Mutating a nanobody against a DnaA domain protein

The target is the chromosomal replication initiator DnaA C-terminal domain-containing protein.

Target sequence: MKIEHIKDLIEEKTKLKLQTDSRLQHLVYTRAVLFTLCKKYTTSTLYEIGKLVGRDHASVLHGIKLYNQVIQRYDDRYKDLYNEIEFKIRVHLKLSLKHKDIKYYKHKYGKILVEHRQLLRKYRNLQKKTND

Starting nanobody, numbered sequentially along the chain like the target: QVKLEESGGGLVQAGGSLRLSCAASERISSNSAMAWFRQAPGAEREFVAVILWRSGFTYYADSVKGRFTISRDNAKVTVYLQMNNLKREDTAVYFCAVARKAYGALDDDEYDYWGQGTQVTVSS

Computed backbone of the complex, before any changes:
């Protein structure tokens, strides 16, 4: 998923224009949500993420820190925005993997299923010993 | 350990409506998601709808969008599925589920707690 798509999702939800010189708190906080999601879900650099909204990489790093240390802990409005947009990102990534790279998905799932079955056997053995 | 109890299933004619309920045994985290899945005979369990607990954000499978509505009652710790204009292909066992983290909730392996299911049968 591209960083421009994440920006579009947030601007659609909030009805805000994030590329602006304004330092009003609601814009600063919404950009912090954008930066944090872009960092988590894309391979784009801090410089590329900042370019979306006319900010440098230091501003992006500050916004990510602000989100993780302050916003997510104390402001449910932006935590809820983050969670809604994250859900949409994960839906998009899942559908994209299903349609574009079925071979990669099958291989990765196969490994996970093997690990899952091994873990289940371990838990069953532990439960049997505990109950006996 | 959250226990989930579904109710409201039954037999209904095509074009009819049903309302499913799912009550949780204890309060759930505000970061949780509650969802409905369904499983027809011989099919894989499939996602139907989800609600993010605090915000009330909802998402629907394409096959039910516009016909089904998920909602919640925070005080009763209960999620509902209003099913309108029911079709034969909606016949399934419907399961309520809770994910403790409100993300990635289209896959059944993302859900931590499950109800036992309630049968919905749509006749022609």
């Amino acid at each position: 998923m591209k960083i421009e798509h994440i920006k579009d999702l947030i601007e659609e939800k909030t009805k805000l224009k994030l590329q602006t010189d304004s330092r009003l708190q609601h814009l600063v906080y919404t950009r912090a949500v954008l930066f944090t999601l872009c960092k988590k879900y894309t391979t784009s650099t801090l410089y590329e993420i900042g370019k979306l909204v006319g900010r440098d990489h230091a501003s992006v790093l500050h916004g990510i820190k602000l989100y993780n240390q302050v916003i997510q802990r104390y402001d449910d409005r932006y935590k809820d925005l983050y969670n809604e947009i994250e859900f949409k990102i994960r839906v998009h990534l899942k559908l994209s993997l299903k349609h574009k790279d079925i071979k990669y998905y099958k291989h990765k799932y196969g490994k996970i299923l093997v690990e899952h079955r091994q873990l289940l056997r371990k838990y069953r053995n532990l439960q049997k010993k505990t109950n006996d | 350990q959250v226990k989930l109890e579904e109710s409201g299933g039954g037999l209904v004619q095509a074009g009819g409506s049903l309302r499913l309920s799912c009550a949780a045994s204890e309060r759930i985290s505000s970061n949780s998601a509650m969802a409905w899945f369904r499983q027809a005979p011989g099919a894989e369990r499939e996602f139907v709808a989800v609600i993010l607990w605090r915000s009330g954000f909802t998402y629907y499978a394409d096959s039910v969008k516009g016909r089904f509505t998920i909602s919640r009652d925070n005080a009763k710790v209960t999620v509902y599925l209003q099913m309108n204009n029911l079709k034969r292909e909606d016949t399934a066992v419907y399961f309520c589920a809770v994910a403790r983290k409100a993300y990635g909730a289209l896959d059944d392996d993302e859900y931590d707690y499950w109800g036992q299911g309630t049968q919905v049968t749509v006749s022609s």

All structures and effects described here are computed, and none has been measured by experiment.

What happens to affinity when S55K and D107Y enter the binder, with the starting design as the reference? Prediction: affinity falls sharply, and the pair is dropped. In the reference, S55 in CDR2 rests against the target's D80, and D107 in CDR3 forms a salt bridge with the target's K94. Lysine adds length and tyrosine removes a charge, but the variant cannot be placed reliably, and neither mutation can be singled out.

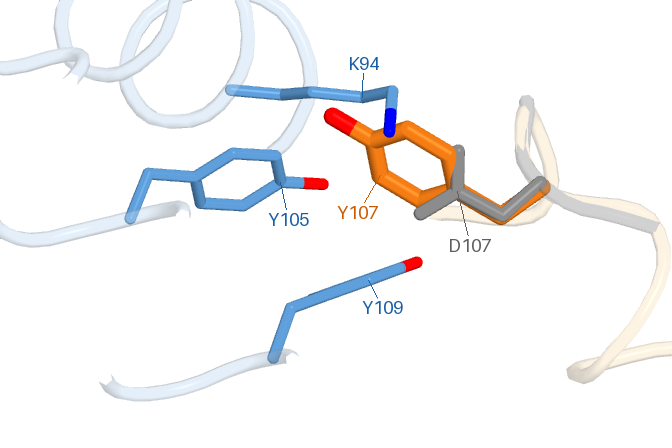
D107Y, overlaid on the reference pose near the target's K94, with the old side chain gray, the new one orange and target residues blue. Dashes in these pictures mark polar contacts in a single prediction; a bond that most other predictions lack is treated as absent in the text.

Does binding survive W53R intact? Prediction: yes, about intact, and the reference stays. Neither tryptophan nor arginine at this CDR2 position keeps hold of the target, which probably explains why such different chemistry is tolerated.

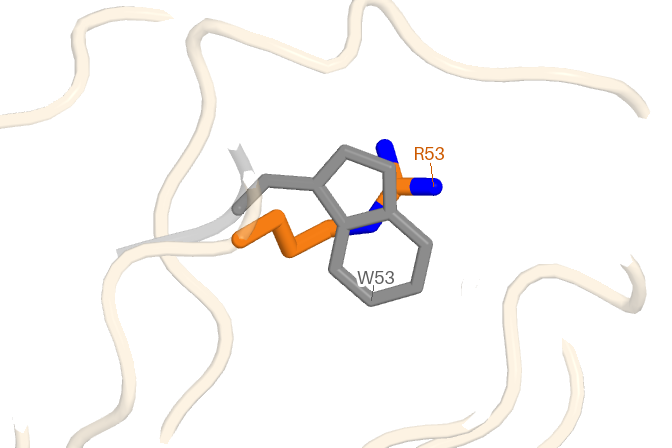
W53R, with no target residue close enough to draw.

How does R54K alter the way the binder recognises the target? Prediction: recognition worsens, so arginine stays. R54 in CDR2 forms salt bridges with the target's D76 and D80. Lysine lies against both but bridges only D76, and the pose shifts. Arginine's broad guanidinium group seems better able to serve both carboxylates.

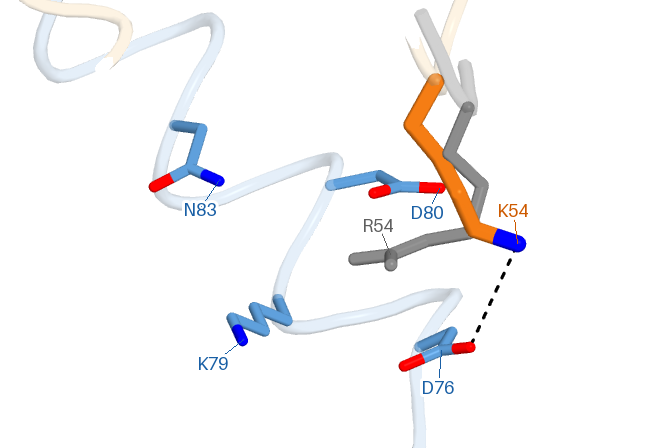
R54K beside the target's D76, K79, D80 and N83.

How is binding affected by Y111V? Prediction: positively, and this becomes the reference. Neither side chain at this CDR3 position steadily touches the target, so the effect is presumably indirect. The pose shifts, the binder's L52 reaches the target's F87, and the binder's N31 and Y103 gain hydrogen bonds to the target's N83 and R90, respectively.

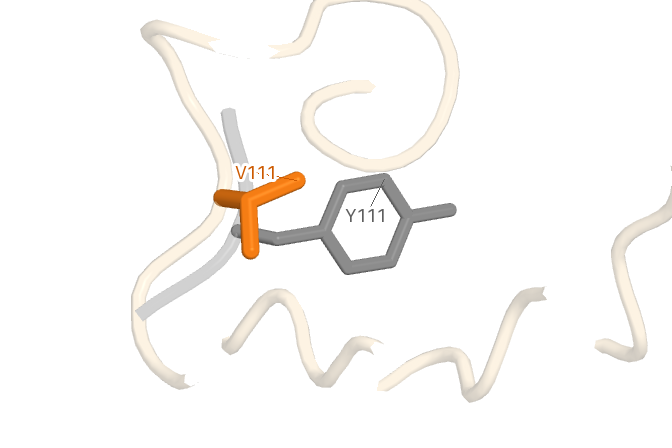
Y111V, with no target residue within drawing range.

Does Y103E leave binding unchanged? Prediction: no, binding goes down, and tyrosine is kept. Y103 in CDR3 lies against the target's E86, F87 and R90 and hydrogen-bonds to R90. Glutamate loses that bond and the F87 contact, and puts a negative charge beside E86. New salt bridges from the binder's D107 and E110 to R90 apparently cannot compensate.

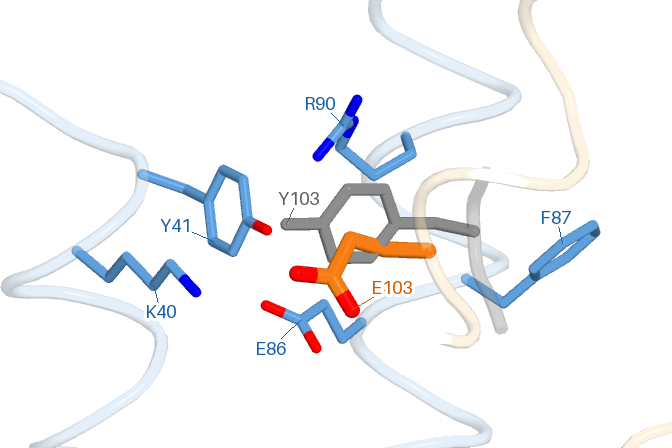
Y103E near the target's E86, F87 and R90.

What happens to affinity when R100D is introduced? Prediction: affinity holds roughly steady, and the reference is retained. R100 in CDR3 has no lasting target contact, and aspartate only grazes the target's K128. Reversing a charge seems to matter little this far out on the interface.

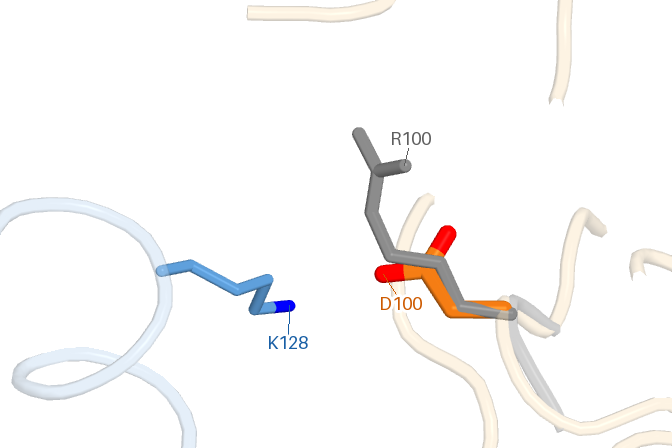
R100D near the target's K128, with the old binder overlaid on the new pose.

Does binding survive Y59R and L106I intact? Prediction: no, it weakens greatly, and both are discarded. In CDR2, arginine still meets the target's F87 and V91, but sets a charge against hydrophobic side chains where tyrosine offered a ring. In CDR3, isoleucine keeps those same neighbours but loses leucine's contact with the target's R90 and its backbone hydrogen bond to K94. Either change could be costly.

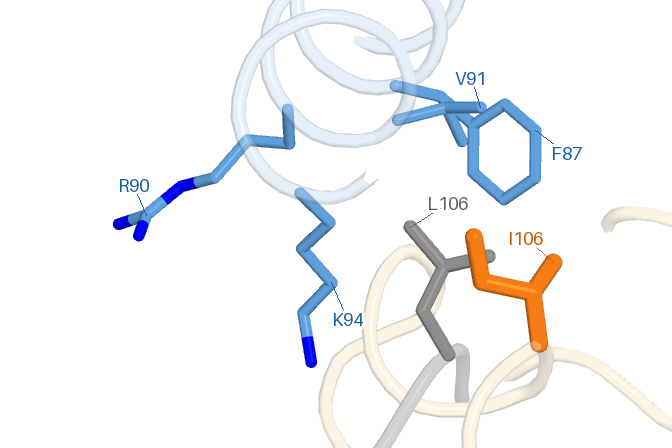
L106I among the target's F87, R90, V91 and K94.

How do A102I and D107M, both in CDR3, alter recognition? Prediction: recognition worsens, and the reference stands. A102 only brushes the target's F87, whereas isoleucine leans on its N83. Methionine touches the target's K94 but cannot replace aspartate's salt bridge. The hydrogen bonds from the binder's N31 and Y103 also vanish, so lost polar contacts may explain the pair's result.

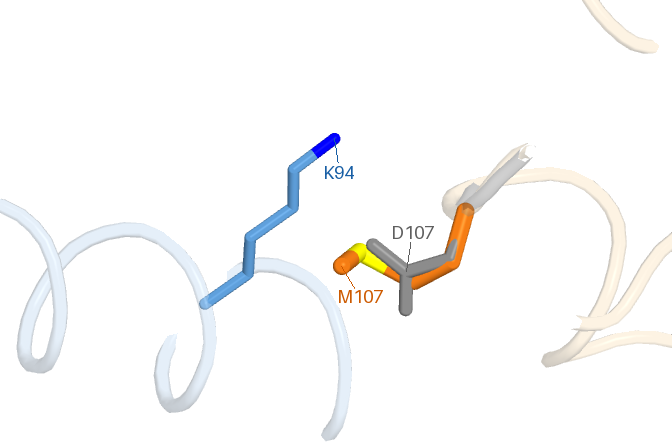
D107M beside the target's K94, with the old binder overlaid on the new pose.

How is binding affected by R100D together with A102P? Prediction: positively, and both enter the reference. Position 100 makes no steady contact, while proline settles against the target's N83, as does the binder's L52. Since R100D alone changed little, proline is the likelier contributor. Isoleucine also reached N83, so proline's advantage may lie in stiffening the loop.

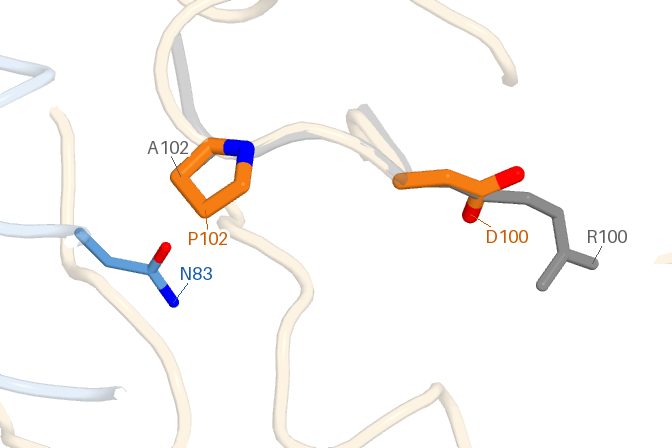
A102P and R100D, shown with the target's N83.

Do R54S and P102I leave binding unchanged? Prediction: no, binding drops steeply, and neither is kept. Serine trades arginine's salt bridges to the target's D76 and D80 for a hydrogen bond to D80. Isoleucine touches the target's N83 and F87 but lacks proline's rigidity. The earlier lysine result makes the missing arginine a suspect, though this round cannot divide the cost.

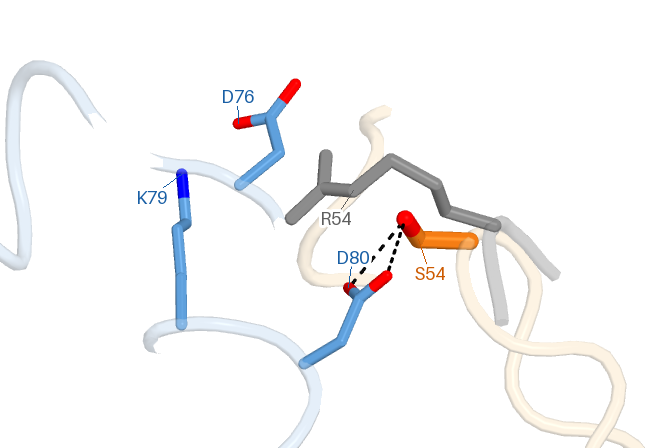
R54S facing the target's D76, K79 and D80.

What happens to affinity when F57L is introduced? Prediction: affinity falls sharply, so phenylalanine stays. F57 in CDR2 spans the target's E84, F87 and K88, while leucine reaches only F87. The binder's nearby L52 and S55 also lose contacts. Hydrophobicity alone seems insufficient where a broad, flat ring can cover the helix surface.

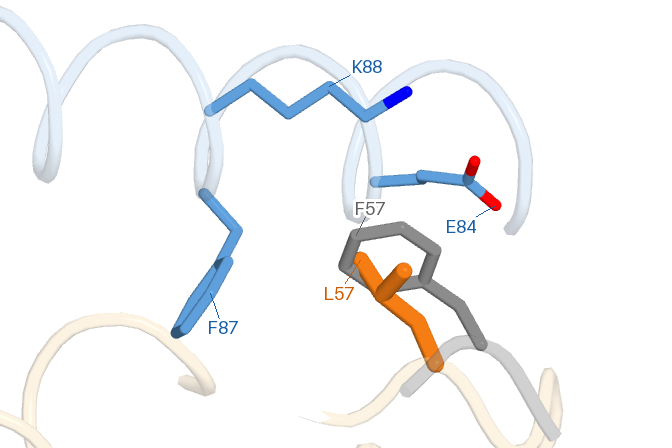
F57L against the target's E84, F87 and K88.

Does binding survive S55Y and F57L intact? Prediction: no, it weakens greatly, and the reference is unchanged. Tyrosine replaces the small serine beside the target's D80, but no trustworthy pose emerges from which to read contacts. F57L was already very costly alone, so we learn only that tyrosine does not rescue it.

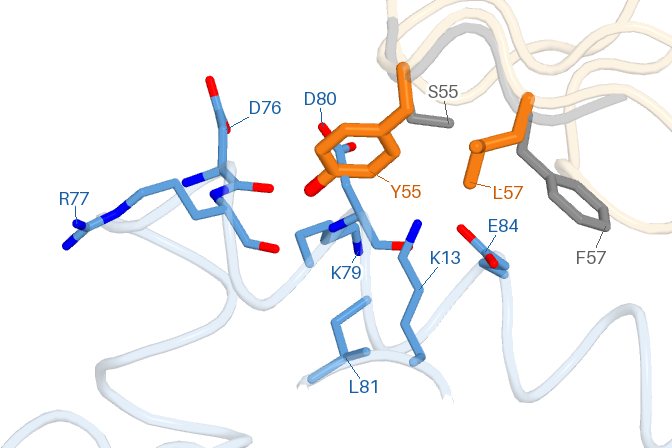
F57L and S55Y overlaid on the reference pose, near target residues including D80, L81 and E84.

How do L52F and D108E alter recognition? Prediction: recognition improves, giving a new reference. L52 in CDR2 touches the target's N83, and phenylalanine extends to F87 as well, which the binder's framework residue F47 now also meets. Position 108 in CDR3 makes no steady contact either way. Fuller aromatic packing plausibly explains the gain, although L52F is not tested alone. The improvement comes despite the loss of the salt bridge from the binder's D107 to the target's K94.

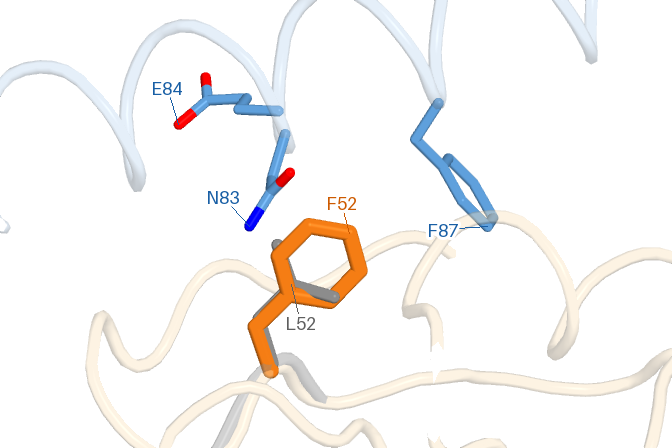
L52F beside the target's N83, E84 and F87, with the old binder overlaid on the new pose.

How is binding affected by R54K in this new setting? Prediction: negatively, and arginine is retained. Lysine again bridges the target's D76 but not D80. Seeing the same loss in different backgrounds suggests that the site needs arginine's shape as well as its charge.

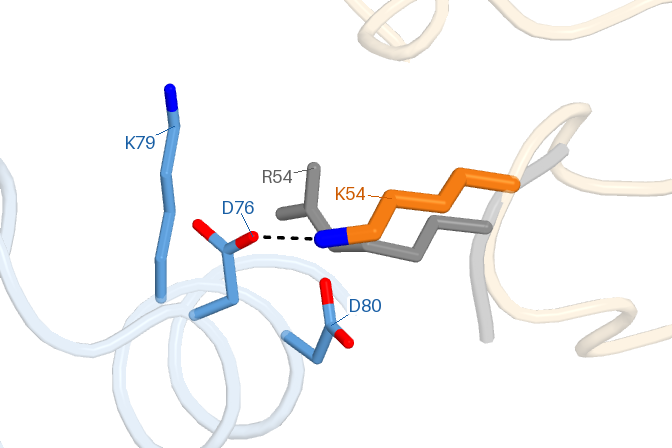
R54K near the target's D76, K79 and D80.

Do S55G and L106I leave binding unchanged? Prediction: no, binding goes down, and the pair is set aside. Glycine gives up serine's contact with the target's D80, and the binder's R54 comes near the like-charged target residue K79. Isoleucine lets go of the target's R90 and K94, again losing the backbone hydrogen bond. Branching near the backbone may fit poorly here, but L106I never appears alone.

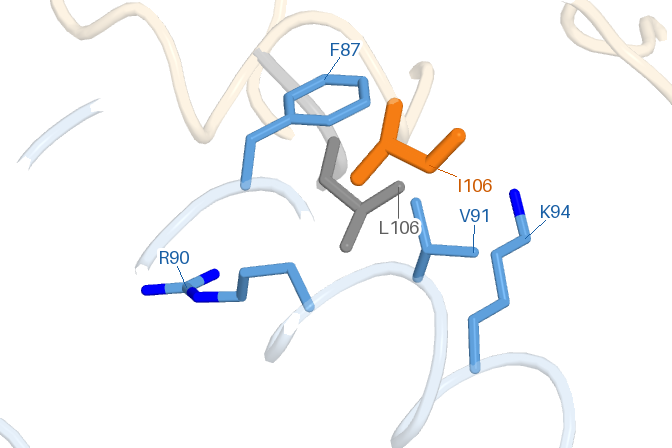
L106I alongside the target's F87, R90, V91 and K94.

What happens to affinity when S55F and E108K are introduced? Prediction: affinity falls sharply, and the reference holds. The binder adopts a different pose, with phenylalanine on the target's N83, E84 and F87 instead of serine on D80. Position 108 still has no steady contact. Bulk at 55 may displace the binder, though the charge reversal could contribute.

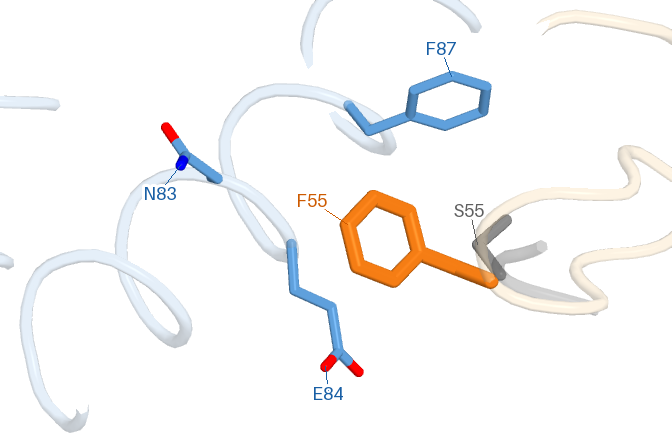
S55F near the target's N83, E84 and F87, with the old binder overlaid on the new pose.

Does binding survive D107E intact? Prediction: yes, essentially intact, and the mutation is not adopted. D107 by now has no steady contact, and the longer glutamate restores a salt bridge to the target's K94. That brings no clear gain, perhaps because water competes for both charges.

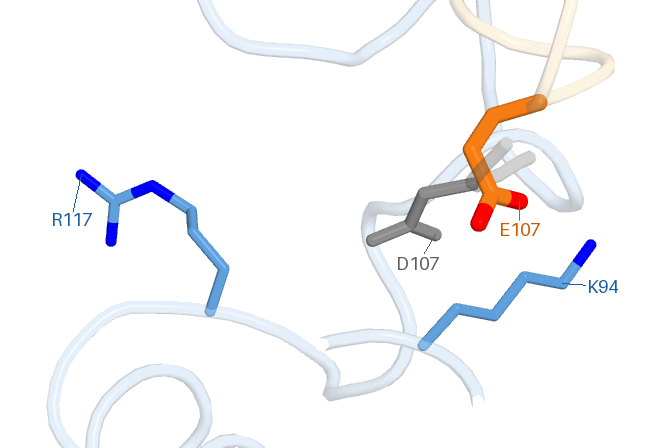
D107E with the target's K94 and R117.

The best design overall carries L52F, R100D, A102P, D108E and Y111V. It is predicted to bind far better than the starting nanobody, and its interface is modelled with confidence.

Final sequence: QVKLEESGGGLVQAGGSLRLSCAASERISSNSAMAWFRQAPGAEREFVAVIFWRSGFTYYADSVKGRFTISRDNAKVTVYLQMNNLKREDTAVYFCAVADKPYGALDEDEVDYWGQGTQVTVSS

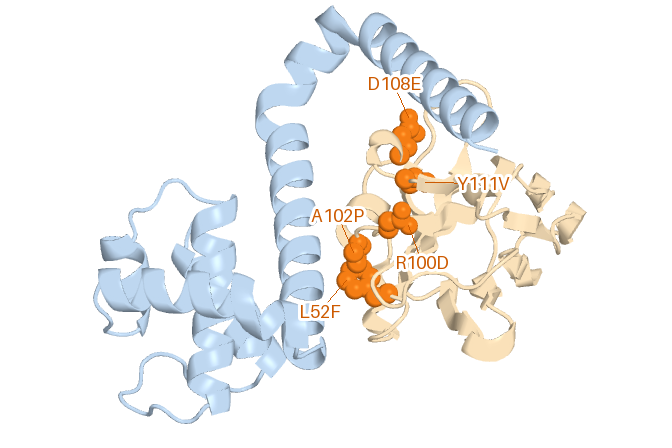
The whole final complex, with the target pale blue, the binder pale orange and side chains that differ from the start as orange spheres.

What, then, does this target want from a binder? The predictions favor hydrophobic and aromatic cover around the target's helical residue F87, supplied by the binder's F47, V50, F52, F57, Y59 and L106. Support is most direct for the ring at 57, since 52, 59 and 106 were changed only in pairs. They also favor arginine at 54 to engage the target's D76 and D80, tyrosine at 103 against its E86 and R90, and probably proline at 102 against its N83. Leucine at 106 accompanies the backbone hydrogen bond to the target's K94, and valine at 111 appears to help indirectly.

The predictions argue against lysine at 54, leucine at 57 and a negative charge at 103. More tentatively, they discourage arginine at 59, isoleucine at 106 and replacing the small serine at 55. Binder positions 53 and 100 tolerate very different side chains, and a salt bridge from 107 to the target's K94 appears optional once the aromatic packing is in place.